# Designing a nanobody against phytanoyl-CoA dioxygenase PhyH

Our target is the phytanoyl-CoA dioxygenase PhyH from Actinomycetes: MDIEGFVRDGHVVIRRAFDADVAAACRAVIWTALRSHGIDRADRGTWRIPKVEVECPPGGPFAAAAGGAALLDAVDALIGAGRWRAPIPAHGGMPVKFPSEDWPGGTGWHIEGNWWGGEDYWTDVRSTGRGLTAFFLFSDIGPDDAPTRLVSGSHLFVPPLLAAAGPAGMSGTAVAERLRPSVLHRPVTHATGRAGDVYLLHPFMVHTATWPHSGTTPRMMSQPGIAVPDGFDLDGTDPSPVARAIVQGLTLAPER

Our starting nanobody, numbered sequentially rather than by an antibody scheme, is: QVQLVESGGGLVQAGGSLRLSCAASGRTDSLDNIGWFRQAQGKEREFVATIIFFSRRGYYTNSVKGRFTISRDDATNTVYLQMNSLKPEDTAIYYCAAQSLLNTGPFYEEEAYDYWGQGTQVTVSS

Predicted complex (target, then binder):
Amino acid sequence: MDIEGFVRDGHVVIRRAFDADVAAACRAVIWTALRSHGIDRADRGTWRIPKVEVECPPGGPFAAAAGGAALLDAVDALIGAGRWRAPIPAHGGMPVKFPSEDWPGGTGWHIEGNWWGGEDYWTDVRSTGRGLTAFFLFSDIGPDDAPTRLVSGSHLFVPPLLAAAGPAGMSGTAVAERLRPSVLHRPVTHATGRAGDVYLLHPFMVHTATWPHSGTTPRMMSQPGIAVPDGFDLDGTDPSPVARAIVQGLTLAPER
Amino acid sequence: QVQLVESGGGLVQAGGSLRLSCAASGRTDSLDNIGWFRQAQGKEREFVATIIFFSRRGYYTNSVKGRFTISRDDATNTVYLQMNSLKPEDTAIYYCAAQSLLNTGPFYEEEAYDYWGQGTQVTVSS
Repeated sequence: MDIEGFVRDGHVVIRRAFDADVAAACRAVIWTALRSHGIDRADRGTWRIPKVEVECPPGGPFAAAAGGAALLDAVDALIGAGRWRAPIPAHGGMPVKFPSEDWPGGTGWHIEGNWWGGEDYWTDVRSTGRGLTAFFLFSDIGPDDAPTRLVSGSHLFVPPLLAAAGPAGMSGTAVAERLRPSVLHRPVTHATGRAGDVYLLHPFMVHTATWPHSGTTPRMMSQPGIAVPDGFDLDGTDPSPVARAIVQGLTLAPER
Repeated sequence: QVQLVESGGGLVQAGGSLRLSCAASGRTDSLDNIGWFRQAQGKEREFVATIIFFSRRGYYTNSVKGRFTISRDDATNTVYLQMNSLKPEDTAIYYCAAQSLLNTGPFYEEEAYDYWGQGTQVTVSS
């Protein structure tokens, strides 16, 4: 795993983090959950909603997806062993996207918030509550399957905004509103892959949805946070790659 | 900053074909898609077609599906609109437009497009 690439780009992918048969078992649970929304796998006429947020039970194949040695070793390397709260909730944060040209709406470029602030989810410069965001790919996601877009290196521009907001932090959508256009001239990575891949994102990774889904099968992925309840120390003593990237964003001139 | 230059418009008989070109220069690596809008006299400008750079997939308004094909030549940063089986109703000024990565709106809306060409006239006689 490329640790210095993670510090630079704000993301890394773990290919085959879980087996294809585990991914297939996860998809079967997702299809079962979709029935409560009137959606039947065998009847494409029921695939009328472009995006459906699905609630799946914890455990089972999702626990297997989250329990692979390669993934756990990567999370330990990025956050620090013993610093994050197991298990990773691979069942949570599951927007399913169906083939559709209908516009489902969207929030634009944003970062994830970590706690409810009364009107939106908020974060702070320590990333209190979140050490990483994980994208679990339960289906194959190609260029036509509405892959999420990541702005490589954008996590380095976020810390000065959050530091200026002070200890109370700032709304995740307000961060995106204040990001300068030059951040979005950086390379964009599309989170494509095969079922069984996991993307690990810096908590300050700027990302957005892609539209439309012009593929043939639903895009099935989850995007849970990996919990670090107390956030990171930013005094330069924390060796974790996540903290190093935050400190780098605070000490570098982000524009030349 | 992106500049777009259209060419290839003209007069053609109904049933004929034209190929429009849109040459893009400048910061083209900041773009999500390049497409075409058209405006007939006395009407509002309407979406015609676009090509998404990452997926290389073209999208079309219903009235041109099957007759128009959009394509991109990456080497020259040029987007083409091949217009076949032209009808008098296709008569309009055709505008090339580029949507930046900064603007995440739907590609069939004018407001999603940050850069526009000058337009080229297409006239289809009966």

Every structure and every effect on binding here is a computer prediction, not a measurement.

Round 1. We begin with two substitutions in the binder, F54V in CDR2 and F107Y in CDR3. Put simply, they are predicted to make it stick far less tightly. Phe54 lies against the target's Pro143, Pro147, His190 and Thr192, and Phe107 against its Trp211 and Pro212. The variant cannot be placed reliably, so we can only infer that valine is too small for the first patch, or that the added hydroxyl suits the second poorly.

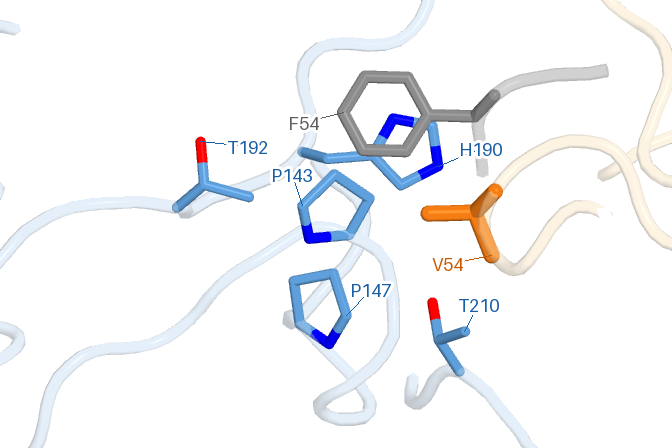
Here is F54V by target Pro143, Pro147, His190 and Thr192, with the old side chain gray, the new one orange and the target's residues blue. In every panel, a dashed line is a polar contact in that particular model; the text follows the consensus of the predictions, so the two can differ.

Round 2. The starting sequence remains the working design, and we try Y108R in CDR3. Incorporating it is expected to reduce affinity. Tyr108 rests on the target's Trp211, while the arginine variant has no dependable modelled position. Arginine can stack on tryptophan, but this spot seems to prefer a neutral ring to a flexible, charged chain.

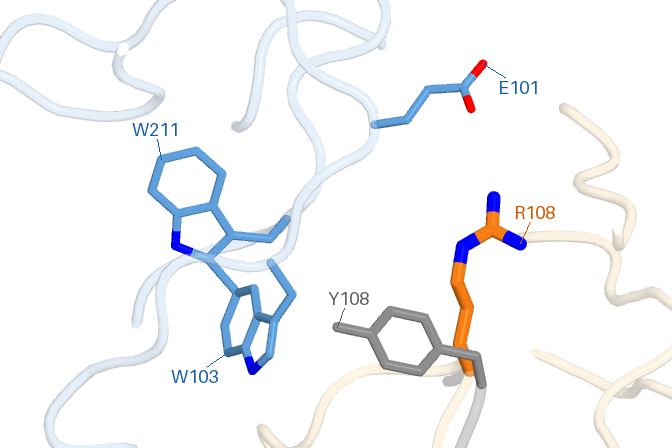
Y108R is shown with target Glu101, Trp103 and Trp211.

Round 3. Next come Y59N in CDR2 and F107L. By prediction, this variant probably binds less strongly. Tyr59 touches the target's Pro212 and hydrogen-bonds to its Ser214, and Phe107 meets the same loop. The new contacts are uncertain, but taking away two rings plausibly leaves that loop less well covered.

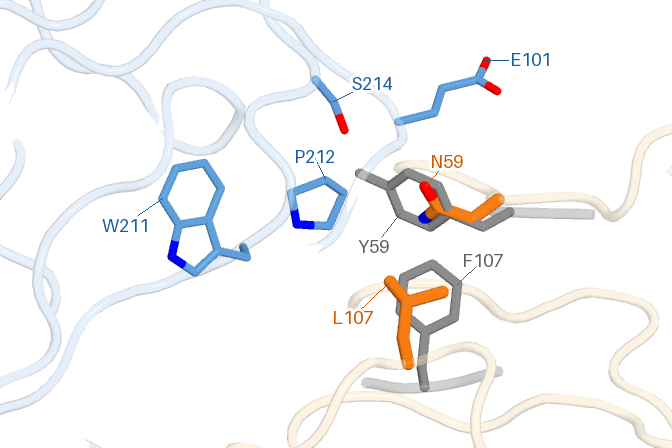
Y59N and F107L appear beside target Glu101, Trp211, Pro212 and Ser214.

Round 4. Now we combine Y59Q with L102I in CDR3, and the computed result is a looser hold on the target. Leu102 ordinarily touches Leu184 in a target helix, and we have no trustworthy structure for the variant. Isoleucine keeps the hydrophobic character, whereas glutamine gives up the ring against the target's Pro212. That makes Y59Q the likelier cause, though the pair cannot prove it.

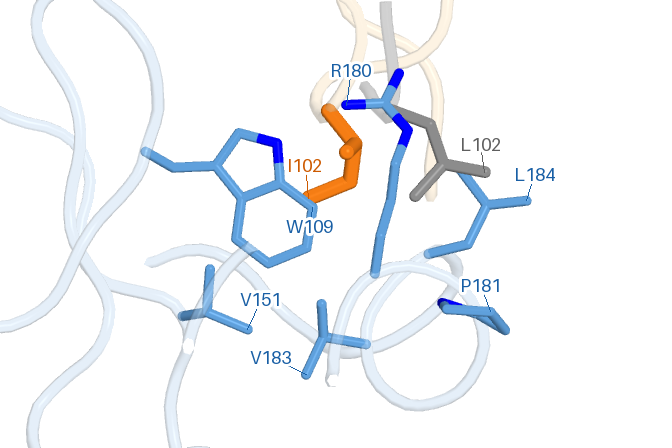
L102I is drawn among target residues including Trp109, Pro181 and Leu184.

Round 5. We try P106T alone, in CDR3. Incorporating it is predicted to reduce affinity sharply. Pro106 nestles against two target tryptophans, Trp103 and Trp211. Proline packs well on aromatic faces and also restrains its own backbone. Threonine may sacrifice both advantages, although no reliable pose emerges to show us.

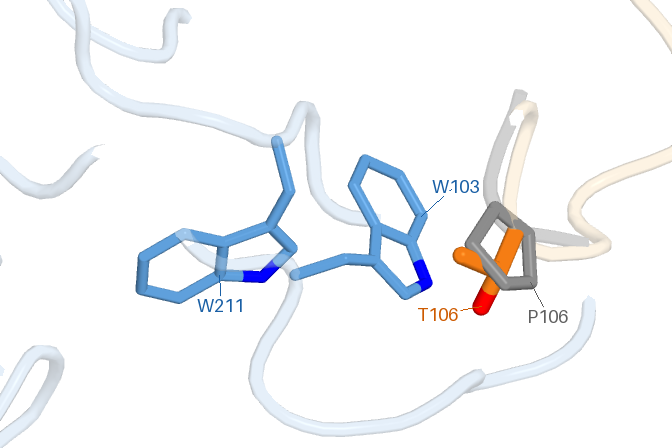
This view shows P106T with target Trp103 and Trp211.

Round 6. Here the substitutions are F54I and Y108K. The variant is expected to bind far less strongly. It removes one aromatic ring from the target's Pro143 and His190 patch and another from its Trp211, and where the replacements sit is unresolved. We cannot divide the blame, but the result echoes the earlier branched residue at 54 and positive charge at 108.

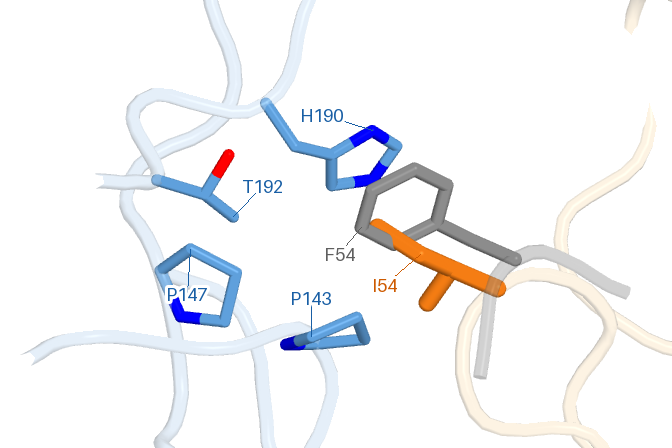
F54I is seen against target Pro143, Pro147, His190 and Thr192.

Round 7. We pair L101A with F107G, both in CDR3. Put simply, the modelled binder sticks less tightly. Leu101 contacts the target's Val188 and makes a backbone hydrogen bond to its Trp109, while Phe107 covers its Trp211 and Pro212. The variant's placement is unclear, but both substitutions remove hydrophobic surface, and glycine may also loosen the loop.

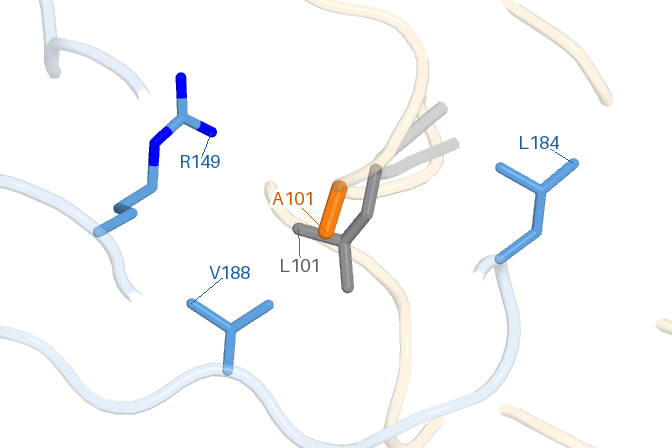
L101A is shown near target Arg149, Leu184 and Val188.

Round 8. Still on the starting sequence, we make L102I and Y108F. Incorporating them is predicted to boost affinity, and this becomes the working design. Ile102 keeps leucine's contact with the target's Leu184 and adds packing and a backbone hydrogen bond with its Trp109. Phe108 now touches the target's Trp103 as well as Trp211. Meanwhile, the binder's Arg57 loses a hydrogen bond to target Ser214, and its Leu101 loses the one to Trp109. Fuller packing on the tryptophans may outweigh those losses, but neither substitution can claim the gain alone.

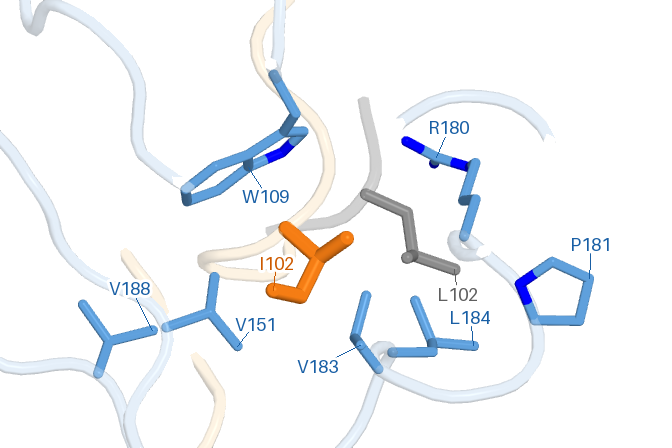
L102I appears with target residues including Trp109, Pro181, Leu184 and Val188.

Round 9. To that design we add L101Q. The prediction is that this variant probably binds more strongly, so we carry it forward. Beforehand, Leu101 lies against the target's Arg149 and Val188, with a backbone hydrogen bond to Arg149. Gln101 instead hydrogen-bonds to the target's backbone at Leu184 and Arg186, touches its His185 and restores the backbone bond to its Trp109. The binder's Ile102 also gains contact with target Pro181 and His185, although its Arg57 loses a bond to the backbone of target Ser214. Apparently this site offers backbone groups that an amide can satisfy and a hydrocarbon cannot.

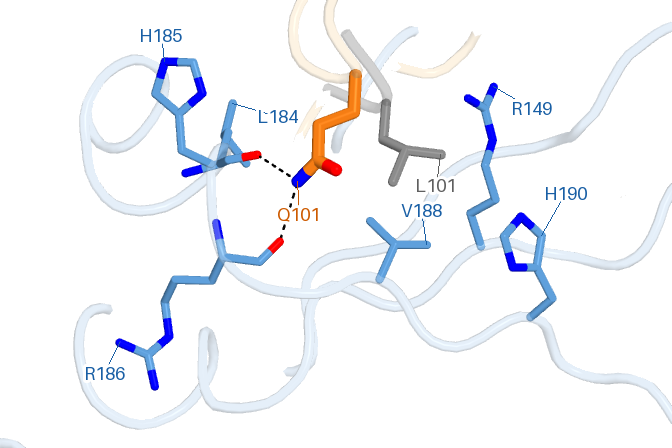
L101Q is drawn with target Arg149, Leu184, His185, Arg186 and Val188.

Round 10. Next are R57F in CDR2 and Q101Y. Together they are computed to make the binder stick far less tightly than the working design. Phenylalanine cannot reproduce the salt bridge from Arg57 to the target's Asp144, and tyrosine lacks the amide with which Gln101 can engage the target's backbone. With no credible pose for the variant, either loss, or the added bulk, could be responsible.

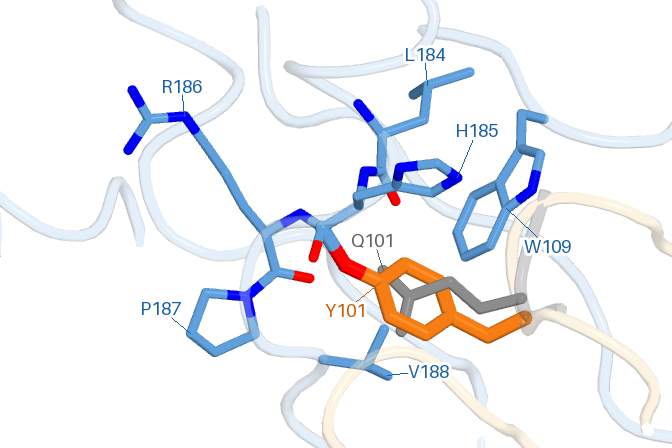
Q101Y is shown beside target Trp109 and the stretch from Leu184 to Val188.

Round 11. We return to position 59 with Y59F. Incorporating it is expected to boost affinity, and it joins the working design. Tyr59 touches the target's Glu101 and Pro212 and hydrogen-bonds to its Ser214. Phe59 gives up that bond but packs against all three, and the binder's Arg57 gains packing on target Asp144. So the hydroxyl looks dispensable, while the ring, which asparagine and glutamine lack, may be what counts.

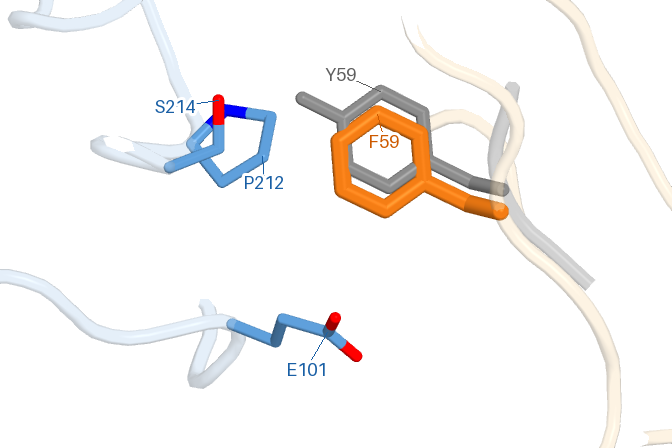
Y59F appears with target Glu101, Pro212 and Ser214.

Round 12. Now we try R57F with F59L. This variant is predicted to bind far less strongly. Again the charge that pairs with the target's Asp144 is gone, and so is the ring spanning its Glu101, Pro212 and Ser214. The new arrangement cannot be modelled with confidence. Both variants carrying R57F fare very poorly, which points to the salt bridge, but each has a second substitution.

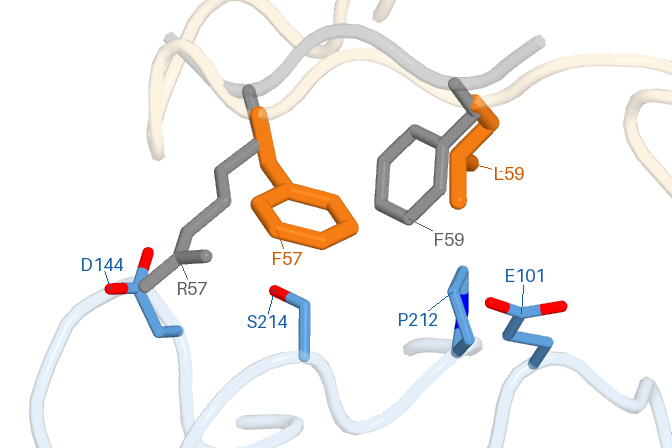
R57F and F59L are seen with target Glu101, Asp144, Pro212 and Ser214.

Round 13. We make the single substitution I102K. Put simply, we expect it to make the binder stick far less tightly. In the working design, Ile102 sits against Pro181, Leu184 and His185 of the target helix. Lysine's contacts are unknown, but it would presumably bring a charge onto a largely nonpolar surface, where shedding water is costly.

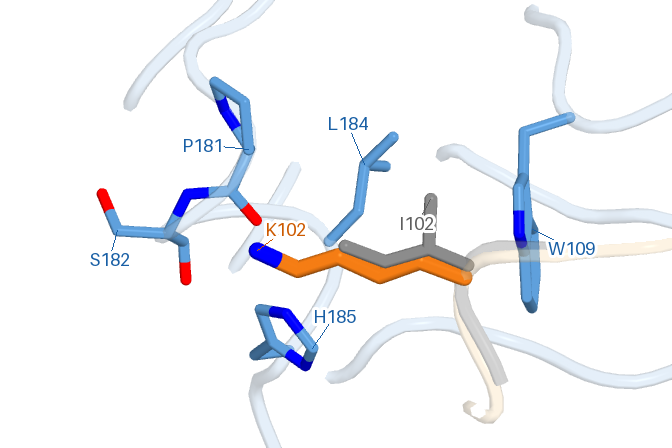
I102K, laid onto the earlier design's pose, is shown with target Trp109, Pro181, Leu184 and His185.

Round 14. At the same position we try I102G. Incorporating it greatly reduces the predicted affinity. Gly102 makes backbone hydrogen bonds to the target's Trp109 and Leu184, but isoleucine's packing on the helix disappears. Elsewhere, the binder's Gln101 and Thr104 gain contacts with target Val188 and Thr208, respectively. Its Ser30 loses a hydrogen bond to target His185, and its Arg57 and Phe59 lose packing on target Asp144 and Glu101. The new bonds seem unable to make up for the missing side chain and these wider losses.

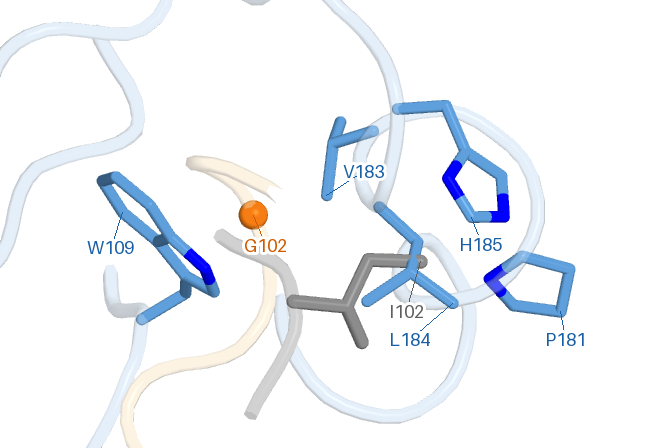
I102G is drawn with target Trp109, Pro181, Val183, Leu184 and His185.

The best design overall is the one from round 11, carrying Y59F, L101Q, L102I and Y108F. It is predicted to bind far better than the start, and its interface is modelled with confidence.

Its sequence is: QVQLVESGGGLVQAGGSLRLSCAASGRTDSLDNIGWFRQAQGKEREFVATIIFFSRRGFYTNSVKGRFTISRDDATNTVYLQMNSLKPEDTAIYYCAAQSQINTGPFFEEEAYDYWGQGTQVTVSS

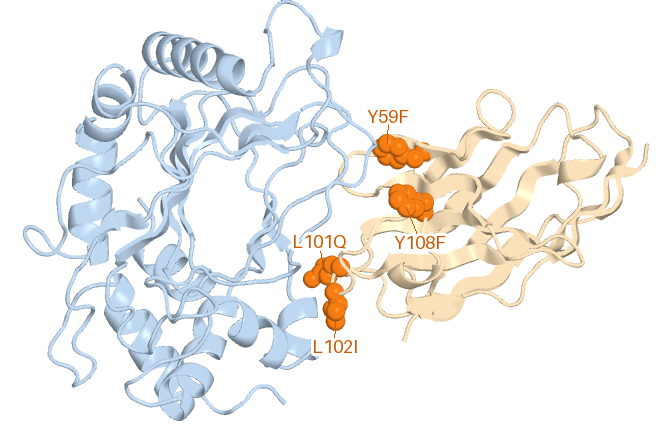
The whole final complex has the target in pale blue, the binder in pale orange and the side chains that differ from the start as orange spheres.

So what does this target want? In CDR3, the predictions favor nonpolar rings, Pro106, Phe107 and Phe108, against the surface formed by the target's Trp103, Trp211 and Pro212. At the target helix, they favor a hydrophobic side chain such as Ile102, with Gln101 beside it to hydrogen-bond to the target's backbone.

In CDR2, they favor phenylalanine over tyrosine at 59. They also support keeping Phe54 against the target's Pro143, His190 and Thr192, and Arg57 opposite its Asp144, though these two binder residues, like Phe107, are only ever changed alongside another. The salt bridge from the binder's Asp32 to the target's Arg149 persists, but its importance is untested.

Finally, the predictions argue against threonine at binder position 106, a positive charge at 102 or 108, and glycine at 102. More tentatively, they warn against trading the rings at 54, 59 and 107 for smaller side chains, or giving up the charge at 57.